Interviewer: The target is a winged helix-turn-helix domain-containing protein from Bacteroidales: MKAKRAIYKLITSNPKVTTAQMADKLNISTRQVQKYLKRLTEQNLIVKEGSRINGSWKILDEEYTDFFGRI

The starting antibody Fv, numbered sequentially along each chain, is: VH: QVQLVQSGGGLVQPGGSLRVSCAASGFELKYRNMDWVRQAPGKGFEWVGRSQSEVKNFTTEYAASVRGRFTISRHTSEDLLYLELNTVKTEDTAVYFCARRRLFFPNGDKSTEVLAIWGQGTMVTVSS VL: DIQMTQSPSSVSASVGDRVIITCRASQGISTALAWYQQKPGRAPRLLIYDASYLLSGVPSRFSGRGSGTEFTLTINSLQPEDFATYYCQQYDSLPWTFGGGTKVEIK

Folding the sequences together gives this model.
């Protein structure tokens, strides 16, 4: 929960944040970040739009409210 | 704001074909898992099938009672979901609902996916 | 397929009464159970998910309990707007299956 929430906040503030930037800010491996991103994507909480190189993250806001609904 | 508006339906003869449509508004259909559920007159509900979101390549699953006869498809740029009923039988007579799942986190870290958003329903009558 | 058996099929009750509806699964579904309210000519409305969690905006007189195979929906102090048919639904495994419904009529 804590790492997923932190990733969510990073994406919210910078939709173009990279895996390396997230890993650095969270002090975890890029592999761990990729694992969390895959899980969040599979749950339809986030999606990457555009090219794989120049794409940006989009938060599916309706699901965010329920996912963090205790905020 | 988030809603599903259905159209199509009506009377069809046994062995015939019909299409029911479901228009999404307030969200992008391509990112959502969608289901069709039907209710025969005076009866309970039967799950018909689902179409998964784009991340799962829109794969479909069907109830045994309709597999091979019904097809779920999408027009993603128009935010439309379709149910095509083919080779229909009198037992297919029902109100057909499209429904969207929502993800809930009842214990914070466990997820549950529940049919939370429903269209208004479309009557399909199969009669000679 | 998981069969959902719902009882009673109907109940006649007065405003203010406590109404209890039961739902039994043919095999364990943990807490993967939802309750819906449906009024005539309308789509069902989700009331409760994960057996016991009230959806936002659902009156607190509704409550759900259970796990495994036995589940209940309770309406404390029935109100006139609670006239409806109630359905349980399991979402533990496909195909998703529903109870046969309980019609609540005001006497």
């Amino acid at each position: 929960m804590k790492a997923k929430r932190a990733i969510y906040k990073l994406i919210t503030s910078n939709p173009k944040v990279t895996t390396a930037q997230m890993a650095d800010k969270l002090n975890i491996s890029t592999r761990q970040v990729q694992k969390y991103l895959k899980r969040l994507t599979e749950q339809n909480l986030i999606v990457k739009e555009g090219s794989r190189i120049n794409g940006s993250w989009k938060i599916l806001d309706e699901e965010y409210t329920d996912f963090f609904g205790r905020i | 704001q988030v809603q599903l508006v259905q159209s199509g339906g009506g009377l069809v003869q046994p062995g015939g074909s019909l299409r029911v449509s479901c228009a999404a508004s307030g969200f992008e259909l391509k990112y959502r898992n969608m289901d069709w559920v039907r209710q025969a007159p005076g009866k309970g509900f039967e799950w018909v099938g689902r179409s998964q979101s784009e991340v799962k390549n829109f794969t479909t699953e069907y109830a045994a009672s309709v597999r091979g006869r019904f097809t779920i498809s999408r027009h993603t740029s128009e935010d439309l979901l379709y149910l095509e009923l083919n080779t229909v039988k009198t037992e297919d007579t029902a109100v057909y609902f499209c429904a969207r799942r929502r993800l809930f986190f009842p214990n914070g870290d466990k997820s549950t996916e529940v049919l939370a958003i429903w269209g208004q329903g479309t009557m399909v009558t199969v009669s000679s | 397929d998981i069969q959902m058996t719902q009882s009673p099929s109907s109940v006649s009750a007065s405003v203010g009464d406590r109404v209890i509806i039961t739902c039994r699964a043919s095999q364990g579904i943990s807490t993967a159970l939802a309750w819906y309210q449906q009024k005539p000519g309308r789509a069902p409305r989700l009331l409760i998910y994960d057996a016991s969690y009230l959806l936002s905006g659902v009156p607190s007189r509704f409550s759900g309990r259970g796990s495994g195979t036995e589940f209940t929906l309770t309406i404390n102090s029935l109100q006139p707007e609670d006239f409806a048919t109630y359905y349980c639904q399991q979402y533990d495994s496909l195909p998703w299956t529903f109870g046969g419904g309980t019609k609540v009529e005001i006497k």

Designer: Every structure and binding effect here is computed, not measured.

Interviewer: What happens with VH Y31S and L103P plus VL Y49W?

Designer: They are predicted to impair binding, and the model cannot place the antibody reliably. In the starting design, VH Y31 in CDR-H1 rests on target V47 and L60 and hydrogen-bonds to E49, while VH L103 in CDR-H3 lies against target Q43 and L45. Serine and proline probably cover less of these surfaces. VL Y49, in the framework, has no stable contact to lose. The start remains the working design.

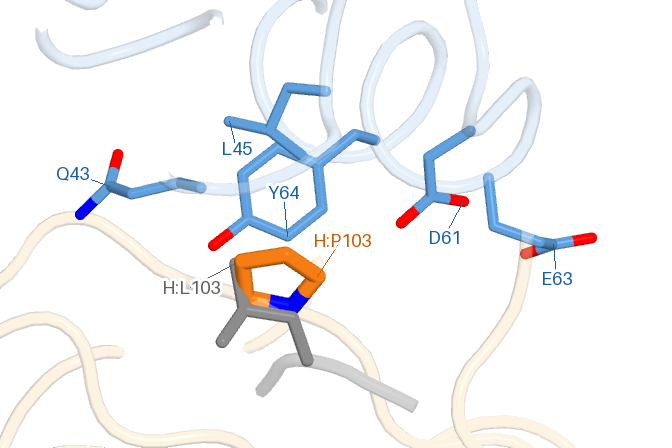
VH L103P near target Q43 and L45, with the old side chain gray, the new one orange and target residues blue. These views use one predicted model apiece and draw its polar contacts as dashes; the discussion ignores those that don't recur across predictions.

Interviewer: And VH L103V, N107E and S111T, all in CDR-H3?

Designer: This design is predicted to bind more tightly and becomes the working design. The smaller VH V103 keeps target L45 but leaves Q43, VH T111 packs against that glutamine instead of hydrogen-bonding to it, and position 107 stays unengaged. As the antibody shifts, VH R32 gains a salt bridge to target E62, and VH F105 reaches target R5 and Y8. The benefit may come from this reseating.

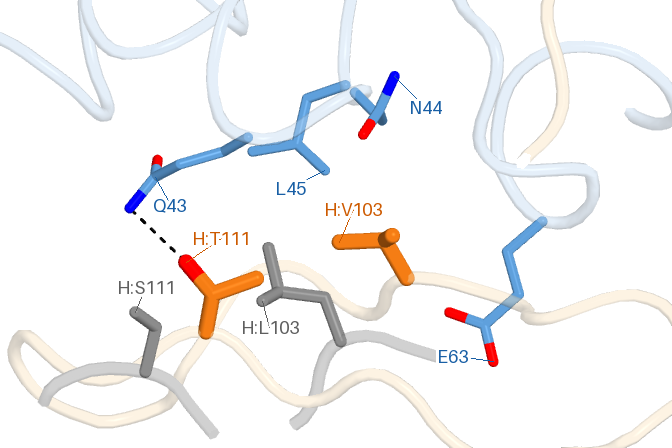
VH L103V and S111T beside target Q43 and L45.

Interviewer: What about VH R32Q with VL Y53F?

Designer: The pair is predicted to be advantageous, so both carry forward. VH Q32 keeps a hydrogen bond to the target L60 backbone but gives up arginine's packing and salt bridge. VH R100 now bonds to that backbone too, perhaps compensating, while VH T111 loosens from target Q43. VL 53, in CDR-L2, makes no lasting contact either way.

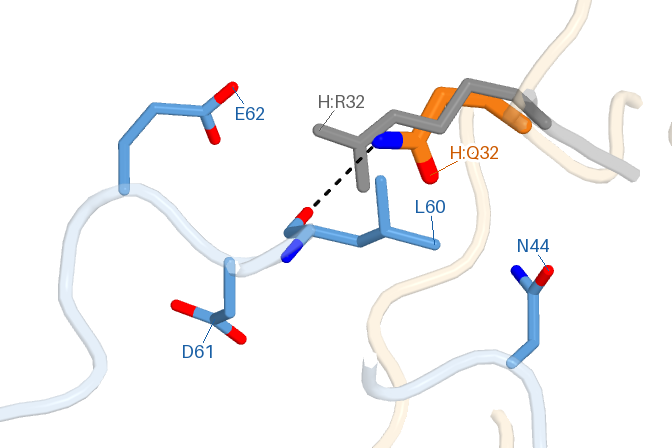
VH R32Q near target L60 and E62.

Interviewer: Suppose we make VH Y31R, R102W and F105W?

Designer: That is predicted to be severely damaging, with no dependable binding arrangement. Besides removing the tyrosine, it takes away VH R102's salt bridges to target D61, E63 and D66, which tryptophan cannot form. VH F105 nestles among target K4, R5, Y8, L45 and F67, where a larger ring may not fit.

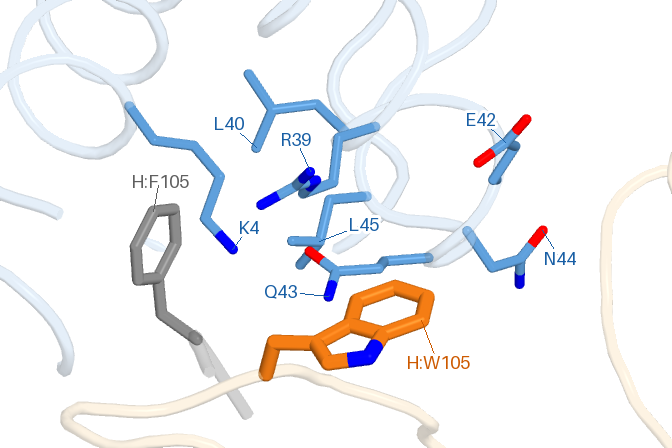
VH F105W laid onto the earlier pose, near target K4, L40 and L45.

Interviewer: What if VH V103L and E107N restore two starting residues?

Designer: The design is predicted to bind far more weakly, and its placement becomes uncertain. VH V103 sits on target L45, while VH E107 only grazes target R5. The reseated loop may prefer the smaller valine or the negative charge, although both original residues are compatible with the starting pose.

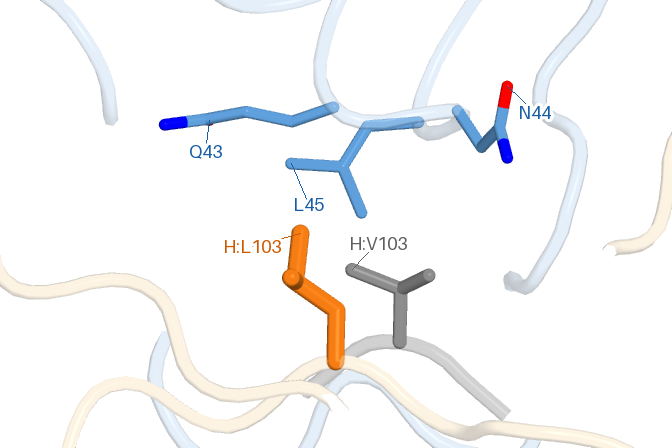
VH V103L beside target Q43, N44 and L45.

Interviewer: How do VH S53L and D109H fare with VL S56K?

Designer: They are predicted to impair binding sharply, leaving no trustworthy pose. Leucine cannot reproduce the hydrogen bond from VH S53, in CDR-H2, to target N44. VH D109 has no firm contact at this stage and VL S56 merely brushes target D66, so their roles are unclear.

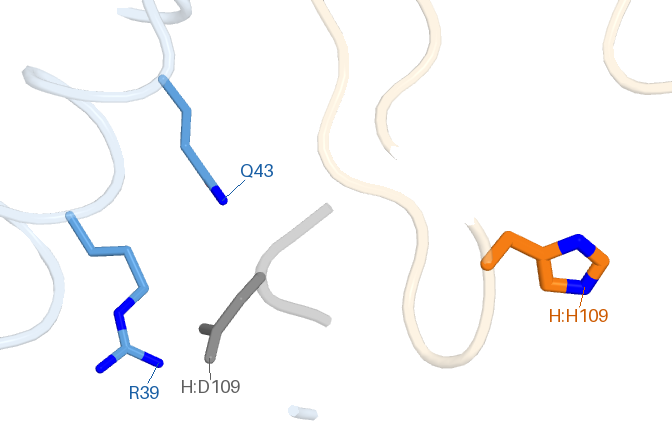
VH D109H laid onto the earlier pose, near target R39 and Q43.

Interviewer: And VH M34I, R102K and T111S?

Designer: Together they are predicted to be very damaging. VH K102 bridges to target D61 and E63 but misses D66, plausibly because lysine offers fewer hydrogen-bond donors. VH R100 loses target L60 and E62, and VH F105 trades target F67 for Y64 and F68. VH S111 does gain a hydrogen bond to target Q43, while position 34 stays off the interface.

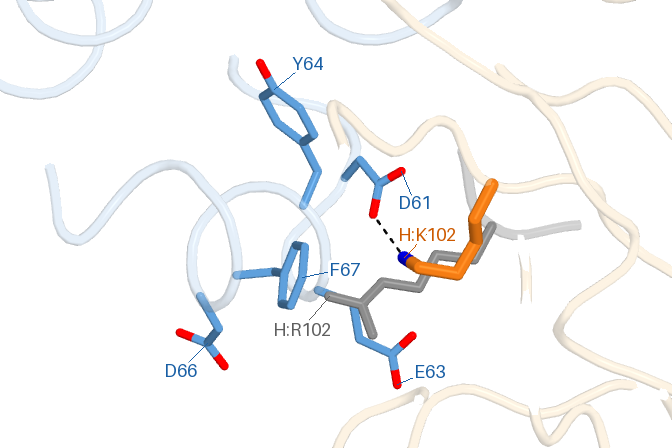
VH R102K among target D61, E63 and D66.

Interviewer: What do VH K56H and P106M do?

Designer: They are predicted to improve binding, and both enter the working design. In CDR-H2, VH H56 packs against target E42 and hydrogen-bonds to its backbone, where lysine hardly reaches. In CDR-H3, VH M106 adds a hydrogen bond to target R5 through its own backbone, where proline makes no contact. Removing proline may let the loop settle closer, though either swap could supply the gain.

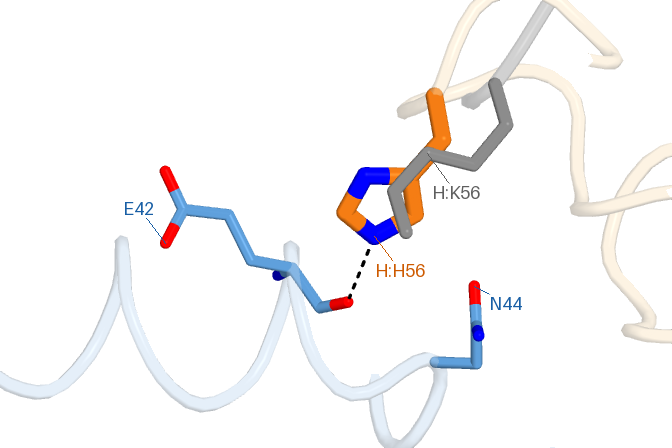
VH K56H near target E42 and N44.

Interviewer: How about VH S53G with VL F53I?

Designer: This design is predicted to bind more weakly. Glycine lacks the hydroxyl that bonds to target N44, and VL 53 remains out of contact. New packing of VH V55 on target T41 and VH R102 on target E63 apparently fails to compensate.

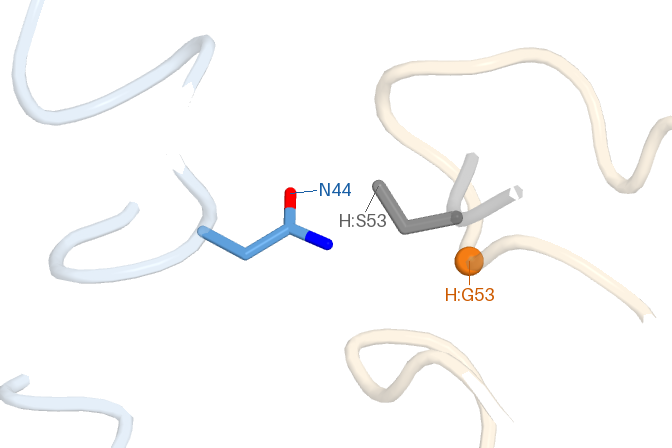
VH S53G beside target N44.

Interviewer: Take VH R100F, G108E and D109E.

Designer: They are predicted to be highly damaging. In the current working design, VH D109 grips the target's N-terminus, packing against K2 and K4, hydrogen-bonding to the backbone of A3, K4 and R5, and forming a salt bridge with R5. The longer glutamate keeps only K4 packing and turns to target Y36. VH F100 forfeits arginine's bonds to target L60 and E62, and VH E108's new contact with target K2 seems a poor return.

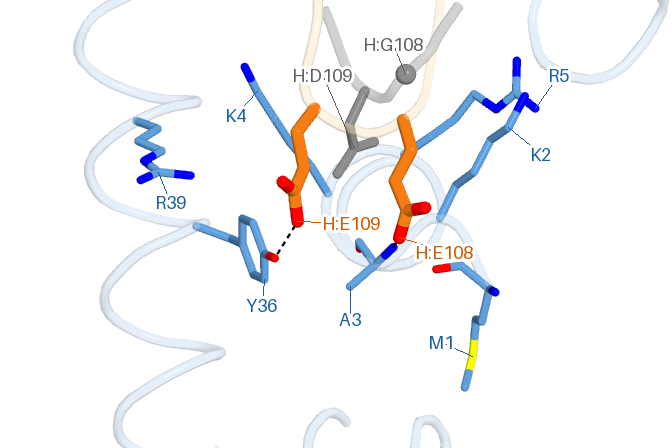
VH G108E and D109E near target K2, K4, R5 and Y36.

Interviewer: And VH F104I with D109W?

Designer: The pair is predicted to impair binding greatly. VH I104 only skims target F67, where phenylalanine packs. Tryptophan cannot mimic aspartate's polar network and lies against target K35, Y36 and R39 instead. The antibody shifts, and VH F105 leaves target R5 and Y8.

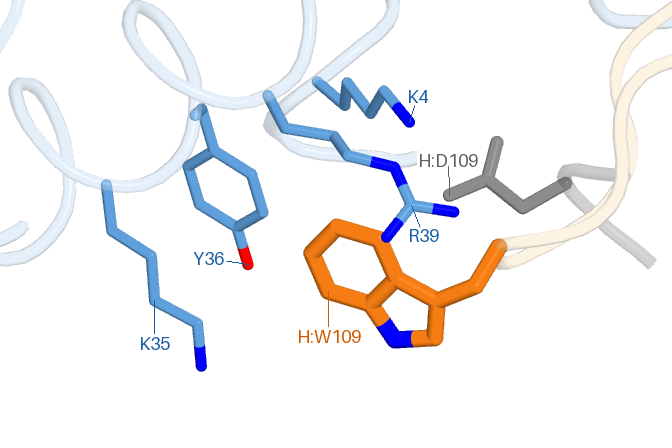
VH D109W near target K35, Y36 and R39, with the old binder laid onto the new pose.

Interviewer: What about VH Y31M and D109E?

Designer: Much weaker binding is predicted. VH M31 still covers target V47 and L60 but loses the hydrogen bond to E49. VH E109 stays beside target K2 and K4, yet drops the R5 salt bridge and the bonds to the target backbone. Keeping the charge seems insufficient when the side chain is longer.

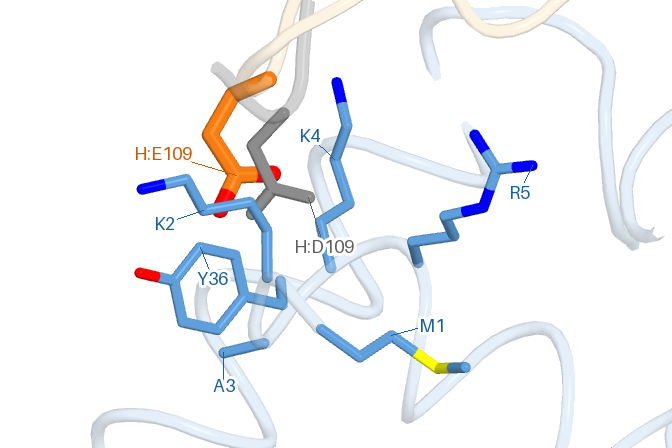
VH D109E beside target K2, A3, K4 and R5.

Interviewer: How does VH Q32M with G108I turn out?

Designer: It is predicted to be strongly damaging. VH M32 packs against target L60 but cannot keep glutamine's hydrogen bond to its backbone, and VH R100 loses its bond there too. VH I108 finds no partner and may distort the loop, since neighboring VH D109 lets go of target A3.

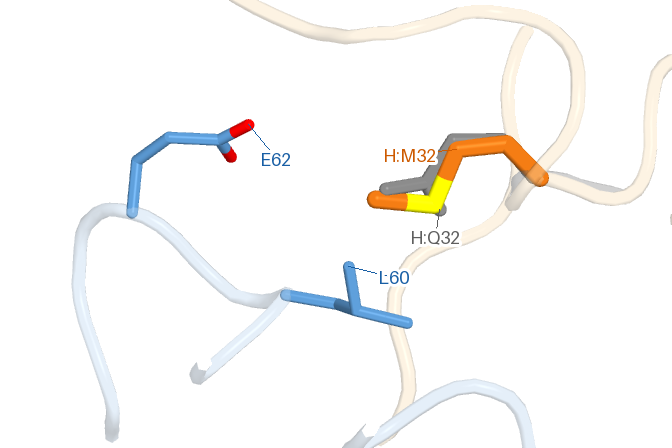
VH Q32M near target L60 and E62.

Interviewer: And VH T111S with VL F53Y?

Designer: These swaps are predicted to impair binding. Both threonine and serine hydrogen-bond to target Q43, VL 53 stays clear of the target, and VH F105 even gains target K4 and Y64. The contacts do not explain this result.

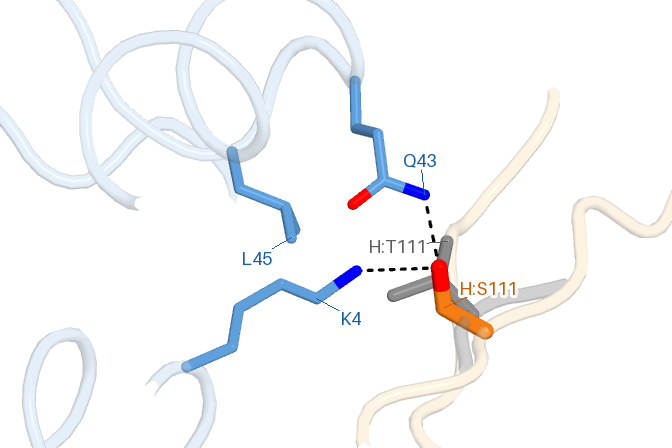
VH T111S near target K4, Q43 and L45.

Interviewer: What comes of VH V103M and D109W with VL Y49D?

Designer: The combination is predicted to bind far more weakly. VH M103 moves from target L45 to Q43, and VH W109 exchanges the N-terminal hydrogen bonds for packing on target K4, Y36, R39 and L40. VL 49 loses a faint contact with target R70. In the shifted pose, VH H56 also loses its packing on target E42.

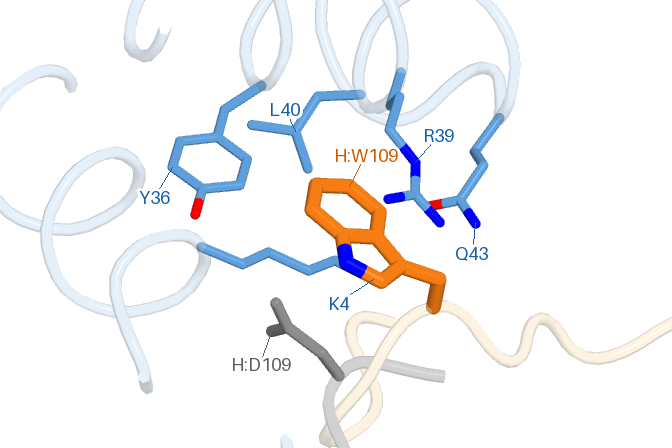
VH D109W near target K4, Y36, R39 and L40, with the old binder laid onto the new pose.

Interviewer: Consider VH Y31G, V55I and V103R.

Designer: They are predicted to be severely damaging, and no reliable complex emerges. Glycine removes the ring covering target V47 and L60, while arginine puts a long, charged side chain where valine meets target L45. Either could be costly. VH V55 has only slight contact with target T41, E42 and N44, so its share is unclear.

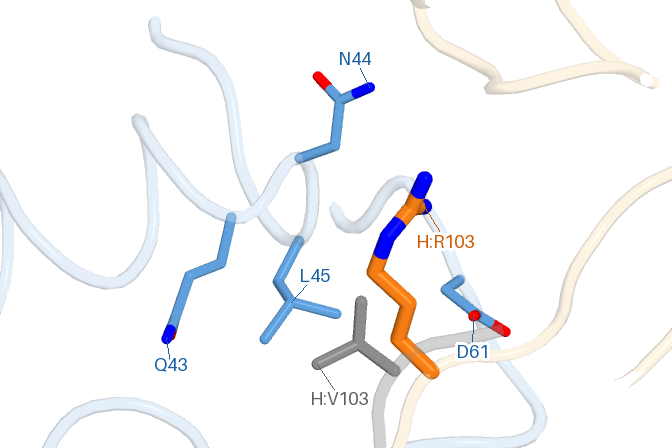
VH V103R near target Q43, N44 and L45.

Interviewer: And VH D109L with VL F53V?

Designer: That is predicted to impair binding heavily. Leucine is close to aspartate in shape but nonpolar, and it holds none of the N-terminal contacts. The antibody moves, and VH F105 and M106 both lose target R5. VL 53 again touches nothing consistently, which suggests the missing carboxylate matters more.

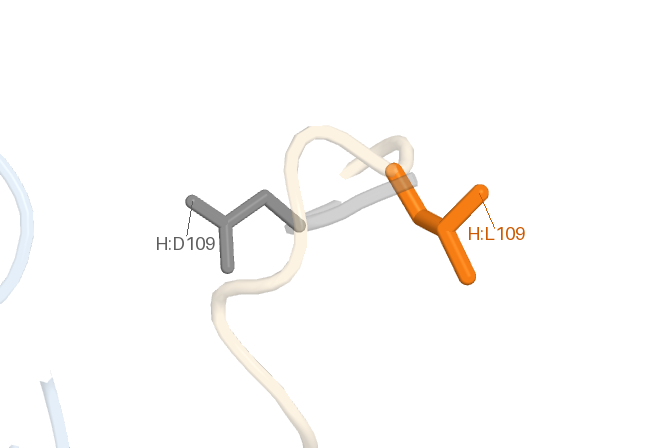
VH D109L with the old binder laid onto the new pose and no target residue close enough to draw.

Interviewer: What about VH N33S and R102K?

Designer: The design is predicted to bind more weakly. The shorter VH S33, in CDR-H1, loses asparagine's hydrogen bond to target N44. VH K102 keeps the salt bridge to target D61 and adds packing on Y64, but the pose shifts. As in the other lysine design, VH R100 loses target L60 and E62 and VH F105 loses target F67, so arginine may help position the loop.

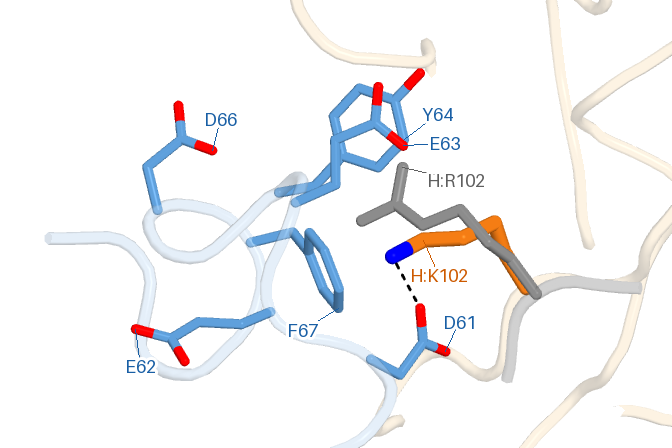
VH R102K near target D61, E63 and Y64.

Interviewer: Which design comes out best overall?

Designer: The working design, with VH R32Q, K56H, L103V, P106M, N107E and S111T plus VL Y53F. It is predicted to bind much more tightly than the start, with moderate confidence in its interface. Its sequence is: VH: QVQLVQSGGGLVQPGGSLRVSCAASGFELKYQNMDWVRQAPGKGFEWVGRSQSEVHNFTTEYAASVRGRFTISRHTSEDLLYLELNTVKTEDTAVYFCARRRVFFMEGDKTTEVLAIWGQGTMVTVSS VL: DIQMTQSPSSVSASVGDRVIITCRASQGISTALAWYQQKPGRAPRLLIYDASFLLSGVPSRFSGRGSGTEFTLTINSLQPEDFATYYCQQYDSLPWTFGGGTKVEIK

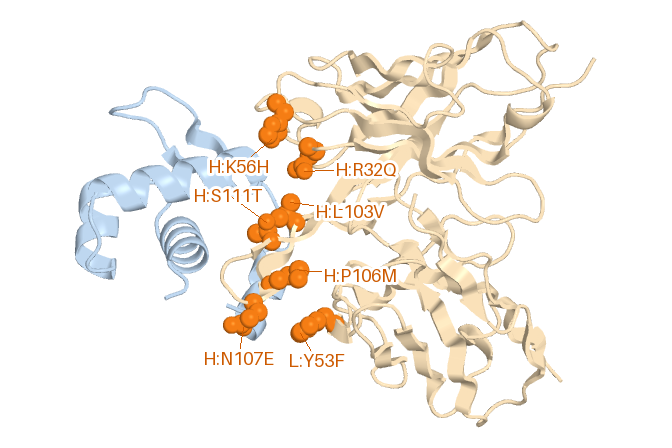
The whole final complex, with the target pale blue, the binder pale orange and side chains that differ from the start as orange spheres.

Interviewer: So what does this target want from a binder?

Designer: The predictions favor an interface carried by VH, though the swaps always come in groups, so individual preferences are inferences. The target's N-terminus suits a short acidic side chain at VH 109, and its acidic D61 and E62 suit arginines at VH 102 and 100. Phenylalanines at VH 104 and 105 cover target F67, with the second also reaching Y8, L45 and I71, and a compact valine at VH 103 fits L45. Tyrosine at VH 31 combines packing on target V47 and L60 with a hydrogen bond to E49.

Around these, the predictions favor polar partners: VH Q32 for the target L60 backbone, VH N33 and S53 for target N44, VH H56 for target E42 and VH T111 for target Q43. They argue against lengthening the aspartate or making it hydrophobic, replacing the two arginines, enlarging VH 103, or trading hydrogen bonds for packing alone.